Designing a nanobody against the repressor SmtB

How does a protein grip a surface where charged and greasy groups lie side by side? This site on SmtB, a helix-turn-helix transcriptional repressor from Neisseriaceae, mixes carboxylates, arginines, hydrophobic side chains and strand backbone. A binder must cover the nonpolar parts while finding partners for the polar groups it takes away from water. All structures and binding effects here come from computer prediction, and none from laboratory measurement.

The target sequence is: MLKTAPILQPTPTLNETAQLFKALSNPQRLAILLDLNDDVRSLKELAESTGQPPTQLATHLEKLRQMGIVDHTRFMRILQYRIISPTVLSVLKTLQPENKIVA

The starting nanobody is: QVQLQESGGGSVQPGGSLTLSCAASGYTSSIVLMGWFRQAPGKENEGVAAIKIRSGSTTYADSVKGRFTISRDNAKDTVYLRMNSLKPEDTAIYYCASVVPYRGTGSGFDYWGQGTQVTVSS

Structure prediction before any mutation:
């Protein structure tokens, strides 16, 4: 089966951009997003890495999903979360320090 | 813009072994998860094994644990499914699939191979 992904990404509106920054301004959601920038993760893995209670994580993940920032893929009854917003991925890259710079 | 190509399928007797390969090309640096699915005749598509590309963490269906091993090479462009102790119920078309981070419209795997037939029969 041959699949072609779109090569053009829609430019976000001003309102969509404001919503993305609002999502990033919450420190608990920002921690989740930084973790997901590194890998796809289950709820259990996010709880282990962020230290946040699973019920609170589930609430944040659902808000992020409804905003179109994250999504999940089910594999054998376990949801694997990922960032799907190219804008959020770009912002997170800018916010992270340069990798492996020694002195 | 990821393309996946499976290889290594074939016919084998019960108890035999096969190794499937899935070569990825295109924007492979964006892949975060690769996995194998299978579909037997008249059955639903089911997940078999998956590997997270960055961490190497693996997940297996209960029906294949201890018999199948998913792995990747150091370049992370190819994923393997080593299948041991094959049984007739393992007969299926095996599909490689991958997940990328991008704005998606669904919750499934994003890119799929064409499939490779595995037949286990006496």
């Amino acid at each position: 089966m041959l699949k072609t992904a779109p090569i053009l990404q829609p430019t976000p509106t001003l309102n969509e951009t404001a919503q993305l920054f609002k999502a990033l301004s919450n420190p608990q959601r920002l921690a989740i997003l930084l973790d997901l920038n590194d890998d796809v993760r289950s709820l259990k893995e996010l709880a282990e890495s962020t230290g946040q209670p699973p019920t609170q994580l589930a609430t944040h993940l659902e808000k992020l999903r409804q905003m179109g920032i994250v999504d999940h893929t089910r594999f054998m009854r376990i949801l694997q979360y990922r960032i799907i917003s190219p804008t959020v991925l770009s912002v997170l890259k800018t916010l992270q320090p340069e990798n492996k710079i020694v002195a | 813009q990821v393309q996946l190509q499976e290889s290594g399928g074939g016919s084998v007797q019960p108890g035999g072994s096969l190794t499937l390969s899935c070569a990825a090309s295109g924007y492979t640096s964006s892949i975060v998860l690769m996995g194998w699915f299978r579909q037997a005749p008249g059955k639903e598509n089911e997940g078999v094994a998956a590997i997270k590309i960055r961490s190497g963490s693996t997940t297996y269906a209960d029906s294949v644990k201890g018999r199948f091993t998913i792995s990747r090479d150091n370049a992370k462009d190819t994923v393997y499914l080593r299948m041991n102790s094959l049984k007739p119920e393992d007969t299926a078309i095996y599909y490689c699939a991958s997940v990328v981070p991008y704005r998606g419209t669904g919750s499934g795997f994003d890119y799929w191979g064409q499939g490779t037939q595995v037949t286990v029969s006496s």

Residues are numbered sequentially along each chain, not by an antibody scheme. At the start, the binder's Phe37, Ala50, Thr59 and Phe109 gather around target Phe75. Its Lys52 forms a salt bridge with target Glu45, and its Asp110 does the same with target Arg82. Each mutant is built on the running best and compared with it.

With p.Pro101Glu/p.Tyr102His, the binder is expected to bind more tightly. The old CDR3 residues only graze the target, around Ile83. Now Glu101 rests against target Leu89, and His102 against Pro86 and Leu89. The backbones of binder Arg103 and Ser107 gain hydrogen bonds to target Arg82 and Arg74, respectively, while binder Arg54 lets go of Asp38. The loop seems better seated, though neither change can be credited alone. This becomes the running best.

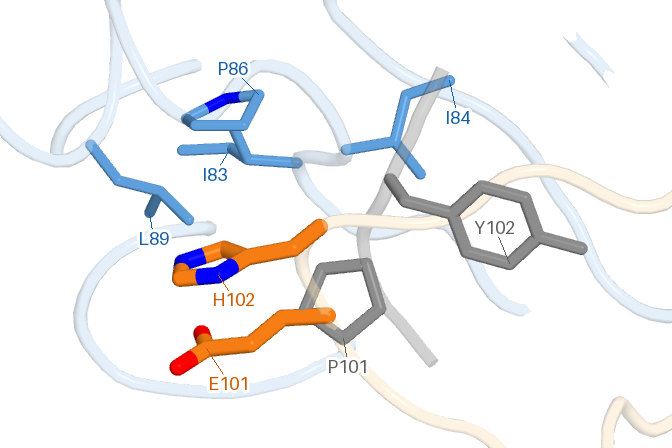
The p.Pro101Glu/p.Tyr102His site with target Ile83, Ile84, Pro86 and Leu89, showing old side chains in gray, new ones in orange and target residues in blue. These views use one predicted model apiece and draw its polar contacts as dashes; only those that persist from model to model count as bonds in the text.

With p.Thr105Ser in place, the binder is predicted to bind about the same. This CDR3 threonine only brushes target Asp71 and Arg82, and serine still brushes Asp71. The missing methyl group apparently does little, and Thr105 stays.

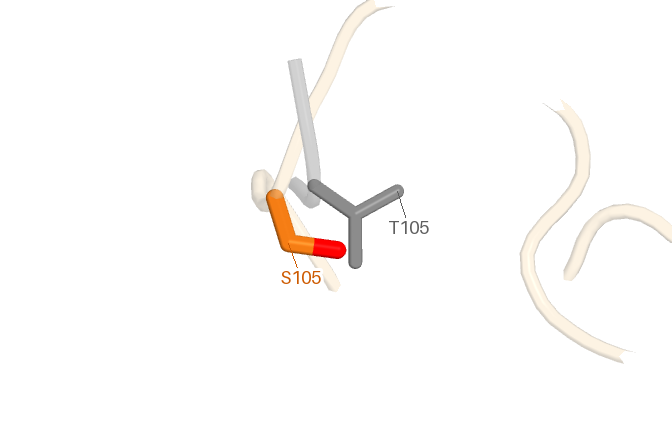
The p.Thr105Ser site, with no target residue close enough to be drawn.

If p.Ser107Trp goes ahead, the running best is predicted to remain the better binder. Ser107 pairs backbone to backbone with target Arg74, whereas tryptophan loses that hydrogen bond and merely skims His72. The bulky indole probably keeps the loop from lying along the strand, and it is not kept.

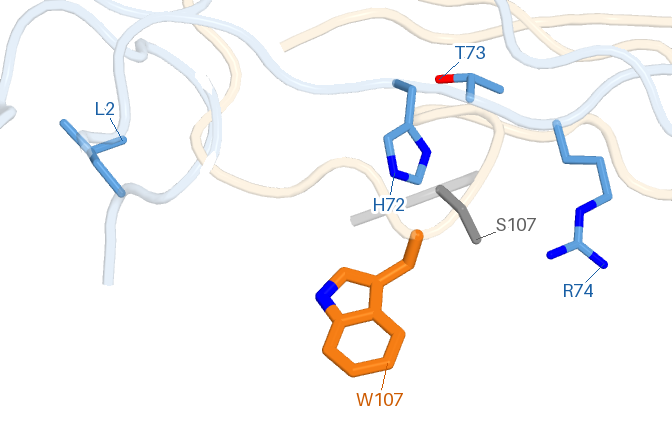
The p.Ser107Trp site with target Leu2, His72, Thr73 and Arg74.

For p.Ser107Gln, the predicted binding verdict is neutral. Glutamine preserves the backbone bond to target Arg74, and binder Tyr27 picks up a contact with target Ala5. A longer polar side chain thus seems tolerable but brings no clear gain, so serine remains.

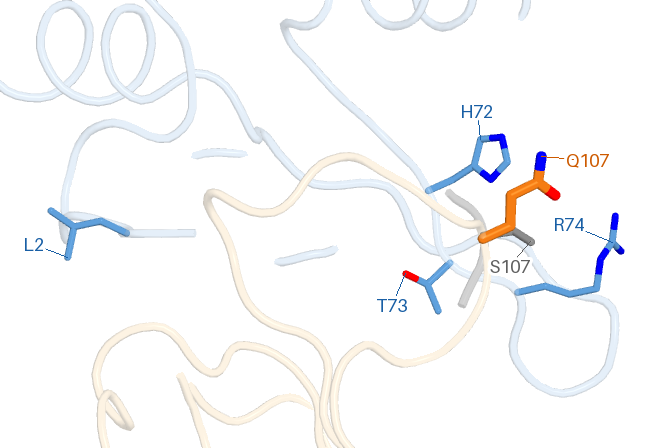
The p.Ser107Gln site with target Leu2, His72, Thr73 and Arg74.

The binder with p.Glu101Ser is a comparable hit to the running best, by prediction. Serine trades glutamate's contact with target Leu89 for a faint touch of Ile83 and Leu89. Neither that packing nor the negative charge appears essential. Glu101 is retained.

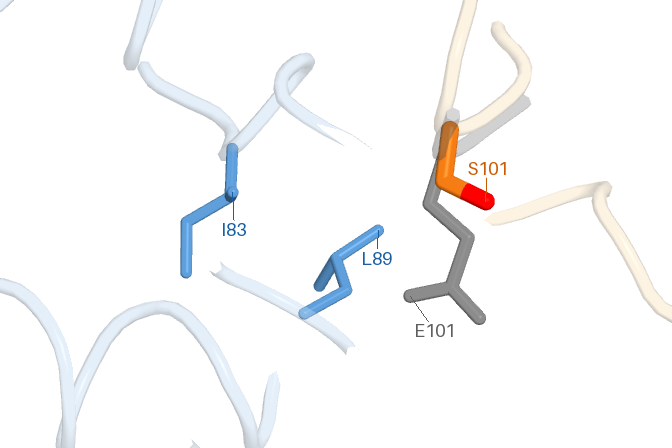
The p.Glu101Ser site with target Ile83 and Leu89.

The p.Val100Thr mutant is computed to associate far more readily than the running best. Either residue bonds to target Arg82 through its backbone, so the difference lies further along CDR3. Binder His102 takes over from Arg103 in making a backbone hydrogen bond to Arg82, Arg103 settles against target Ile84, and the Gly104 backbone bonds to target Asp71. Threonine resembles valine in shape, but its hydroxyl may favor a loop conformation that presents these groups well. The change is carried forward.

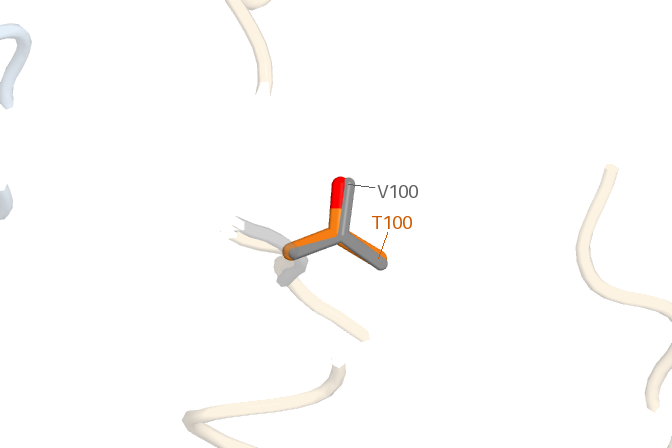
The p.Val100Thr site, with no target residue near enough to be drawn.

With p.Lys52Ala/p.Thr59Asp, the binder is expected to bind far less tightly. No reliable bound arrangement emerges, so only the old contacts can guide us. In CDR2, Lys52 lies against target Asp39, bonds to the Val40 backbone and pairs with Glu45, while Thr59 covers target Phe75 and Met76. Removing a positive charge from an acidic patch and placing a carboxylate by a hydrophobic one could each be costly. The pair is discarded.

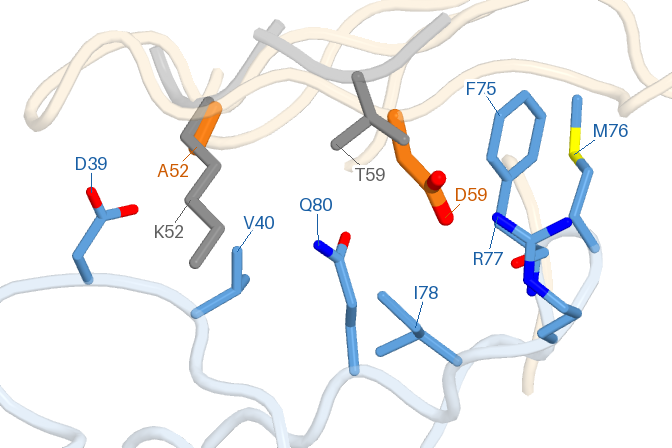
The p.Lys52Ala/p.Thr59Asp site with target residues including Asp39, Val40, Phe75, Met76 and Gln80.

With p.Val99Met/p.Arg103Ser in place, the binder is predicted to bind much worse. Again the model cannot place it with confidence. Val99 normally fits against target Thr73 and Arg82, and Arg103 against Ile84. Methionine may be too long or serine too short, but this mutant cannot tell us which, and neither is kept.

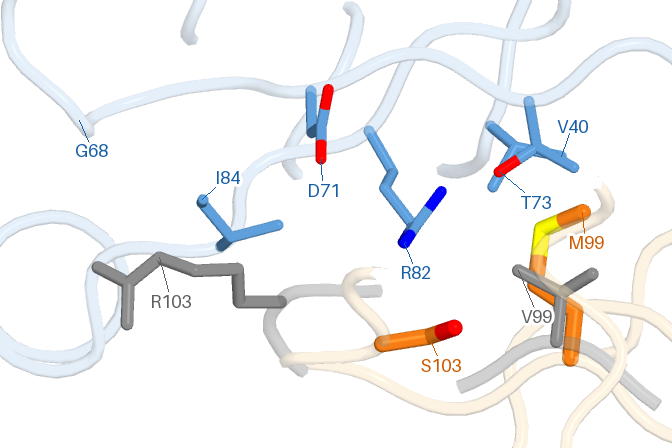
The p.Val99Met/p.Arg103Ser site with target residues including Asp71, Thr73, Arg82 and Ile84.

If p.Leu33Val goes ahead, the running best is expected to stay ahead in binding. Leucine in CDR1 hardly reaches target Gln80, while valine makes a real contact with Val40. The contacts do not explain the loss, and Leu33 stays.

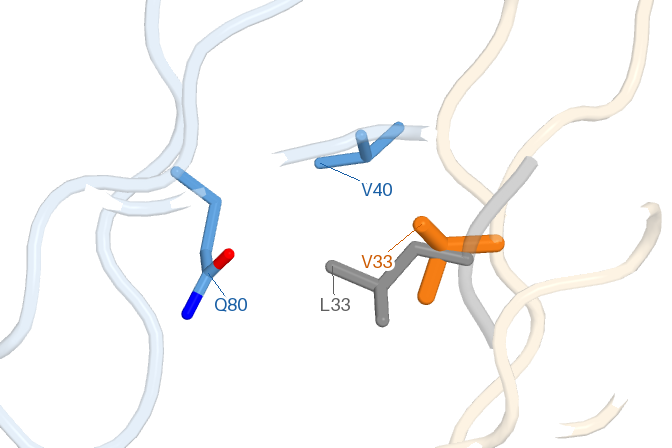
The p.Leu33Val site with target Val40 and Gln80.

Looking at p.Leu33Tyr/p.Ala50Ile, the predicted verdict is strongly unfavorable. Tyrosine spreads over target Val40, Thr73 and Gln80, and isoleucine meets Phe75 as alanine did. Yet binder His102 and Gly104 lose their backbone bonds to target Arg82 and Asp71. Extra bulk at either position may disturb the seating of CDR3, and the pair is rejected.

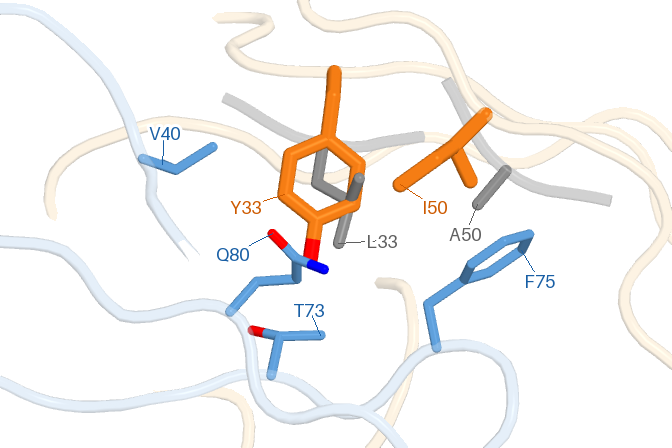
The p.Leu33Tyr/p.Ala50Ile site with target Val40, Thr73, Phe75 and Gln80.

The binder with p.Arg103Leu is a much weaker predicted hit than the running best. Leucine might seem a natural partner for target Ile84, but it scarcely reaches the residue that arginine lay against. The backbone bonds from binder His102 and Gly104 also disappear. Arginine's length may help hold the loop in position, so it stays.

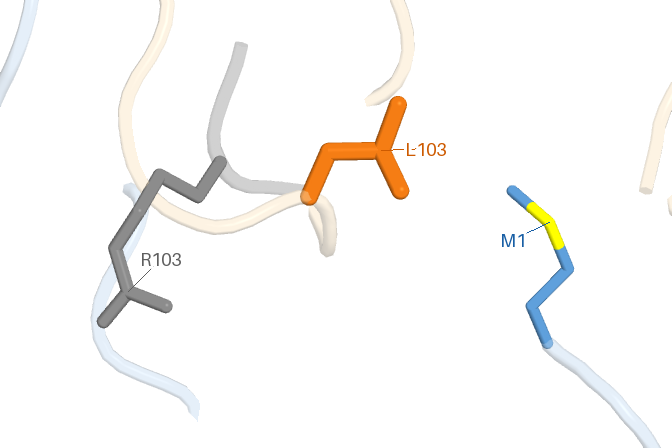
The p.Arg103Leu site with target Met1, the old binder laid onto the new pose.

The p.Gly108Asp mutant is modelled to associate less readily. Both residues only graze target Thr73, but binder His102 and Gly104 again lose their bonds to the target. Glycine allows backbone angles that other residues resist, which CDR3 may need here. Gly108 is kept.

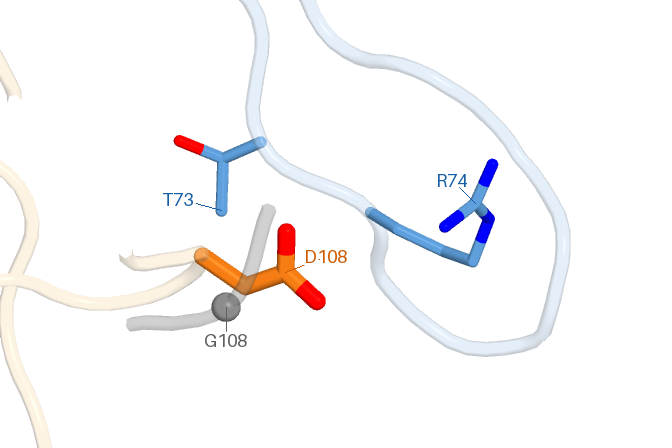
The p.Gly108Asp site with target Thr73 and Arg74.

With p.Thr59Phe/p.Val99Ala, the binder is expected to bind much less tightly. Phenylalanine keeps target Phe75 but loses Met76, and alanine keeps target Arg82 but loses Thr73. The whole binder shifts, bringing its Val32 against Arg82 and breaking the contacts made by His102, Arg103 and Gly104. Either size change could be responsible, and both are dropped.

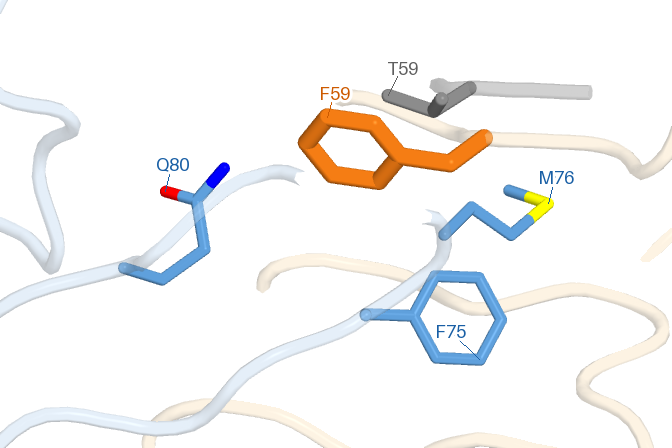
The p.Thr59Phe change with target Phe75, Met76 and Gln80.

With p.Asp110His in place, the binder is predicted to bind better. At the end of CDR3, a salt bridge to target Arg82 gives way to a hydrogen bond with the same residue. The contacts alone do not explain the gain, though histidine may cost less to strip of water than a carboxylate does. This mutant becomes the running best.

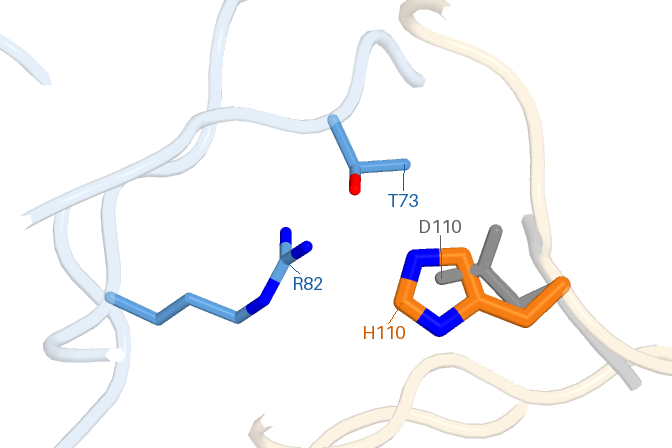
The p.Asp110His site with target Thr73 and Arg82.

If p.Arg54Asp goes ahead, the running best is predicted to be the better binder. This CDR2 arginine hovers near target Asn37, Asp38 and Asp39, and aspartate remains near the acidic pair. Charges act without close contact, so the reversal probably turns attraction into repulsion. Arg54 stays.

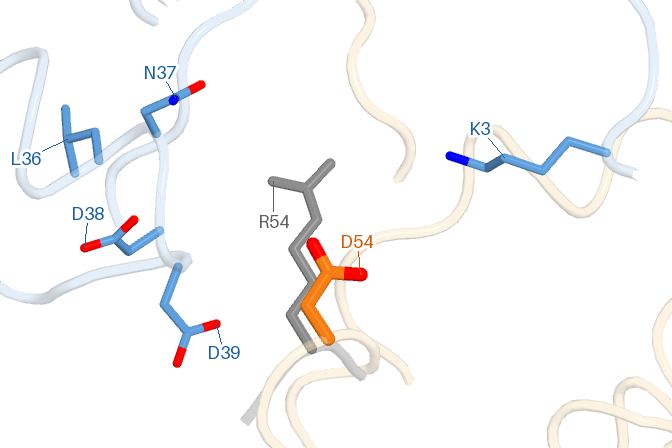
The p.Arg54Asp site with target Lys3, Leu36, Asn37, Asp38 and Asp39.

For p.Ser29Ala, the computed binding verdict is neutral. In CDR1, serine leans on target Lys3, whereas alanine just brushes Thr4. This contact with the target's N-terminal tail seems dispensable, and the running best is unchanged.

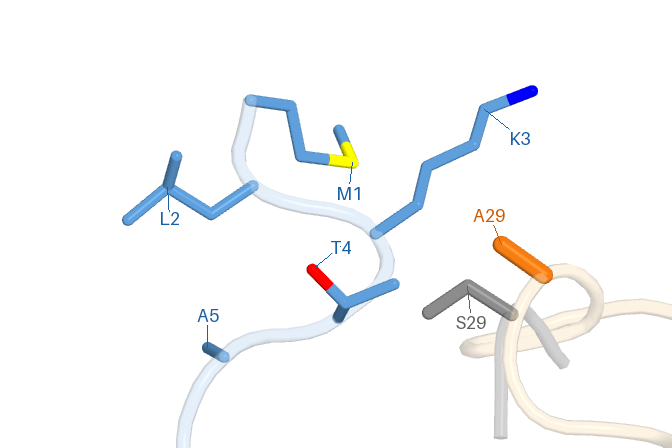
The p.Ser29Ala site with target residues Met1 through Ala5.

The binder with p.Gly104Arg is predicted to be a far weaker hit. Arginine lies against target Asp71 and Ile84, but glycine's backbone bond to Asp71 is gone and the new positive charge sits close to target Arg65. Binder His102 also loses its bond to Arg82, and Arg103 leaves Ile84. Repulsion and crowding are both plausible causes, and glycine stays.

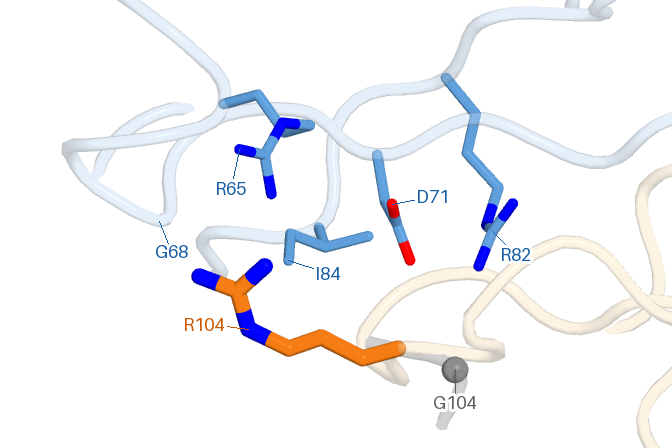
The p.Gly104Arg site with target Arg65, Gly68, Asp71, Arg82 and Ile84.

The p.Ser107Gly mutant is computed to associate far less readily. Glycine keeps the backbone pairing with target Arg74 and adds pairing with His72. However, binder His102 moves onto target Pro86 and Leu89, Arg103 leaves Ile84 and takes over the bond to Arg82, and Gly104 releases Asp71. Added flexibility may let the loop slip into a poorer arrangement. Taken with tryptophan and glutamine, this suggests the position wants a side chain of moderate size, and serine is retained.

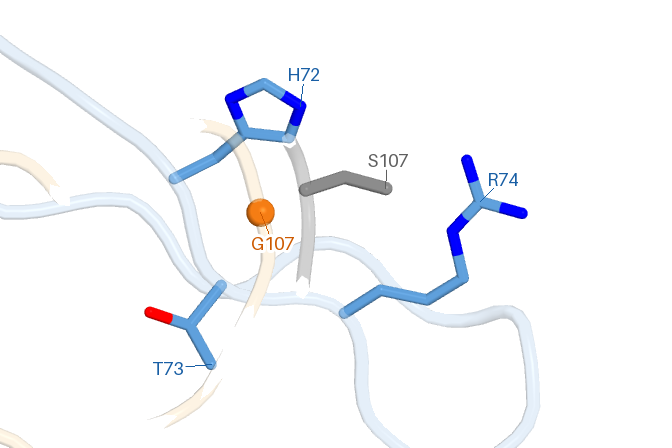
The p.Ser107Gly site with target His72, Thr73 and Arg74.

With p.Arg103Leu, now made alongside His110, the binder is expected to bind less tightly. Leucine gives up target Ile84 and bonds to Arg82 through its backbone. Binder Glu101 also bonds to Arg82 and meets Leu89, but Thr100, His102 and Gly104 lose their backbone bonds. In both backgrounds, then, leucine appears to unsettle the loop, and it is not adopted.

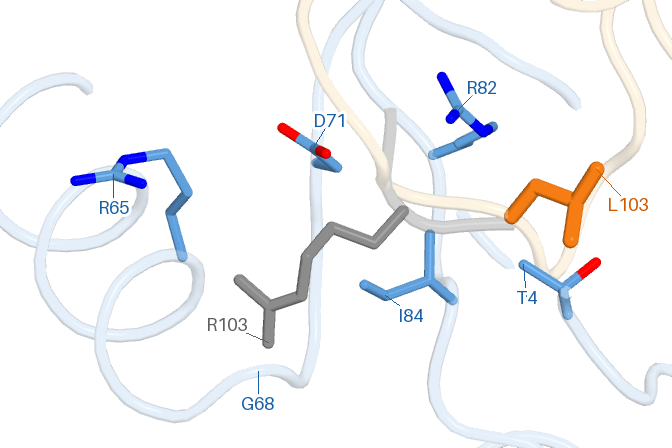
The p.Arg103Leu site with target Thr4, Arg65, Gly68, Asp71, Arg82 and Ile84.

The best design overall carries p.Val100Thr/p.Pro101Glu/p.Tyr102His/p.Asp110His. It is predicted to bind far better than the starting nanobody, with a confidently modelled interface.

Its sequence is: QVQLQESGGGSVQPGGSLTLSCAASGYTSSIVLMGWFRQAPGKENEGVAAIKIRSGSTTYADSVKGRFTISRDNAKDTVYLRMNSLKPEDTAIYYCASVTEHRGTGSGFHYWGQGTQVTVSS

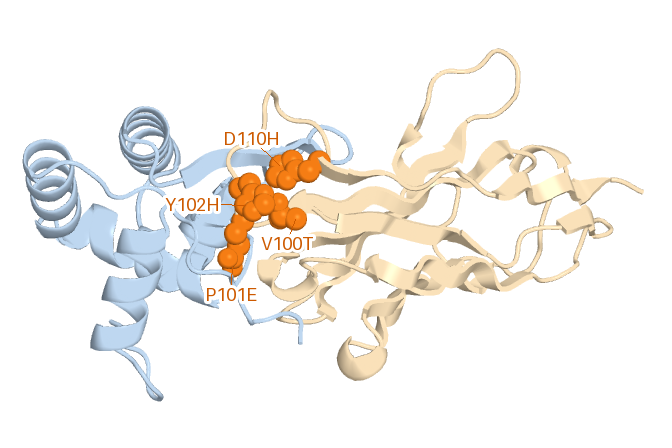
The final complex, with the target pale blue, the binder pale orange and side chains that differ from the start as orange spheres.

What does this target want? The predictions favor a CDR3 that offers its backbone to the target's strands: Thr100 and His102 to Arg82, Gly104 to Asp71, and Ser107 to Arg74. On the binder, this goes with threonine at 100, a long arginine at 103 against target Ile84, glycine at 104 and 108, a modest polar residue at 107, and histidine over aspartate at 110. Binder positions 29, 101 and 105 tolerate the small residues tried.

The favored design also keeps Lys52 and Arg54 facing the target's acidic patch of Asp38, Asp39 and Glu45. It surrounds target Phe75 with Phe37, Ala50, Thr59 and Phe109, and sets a compact Val99 against target Thr73 and Arg82, although positions 50, 52, 59 and 99 are tested only in pairs. The predictions disfavor like charges near target Asp38 or Arg65, tryptophan or glycine at binder position 107, and valine in place of Leu33. Above all, they disfavor new contacts gained at the expense of the His102 and Gly104 backbone bonds.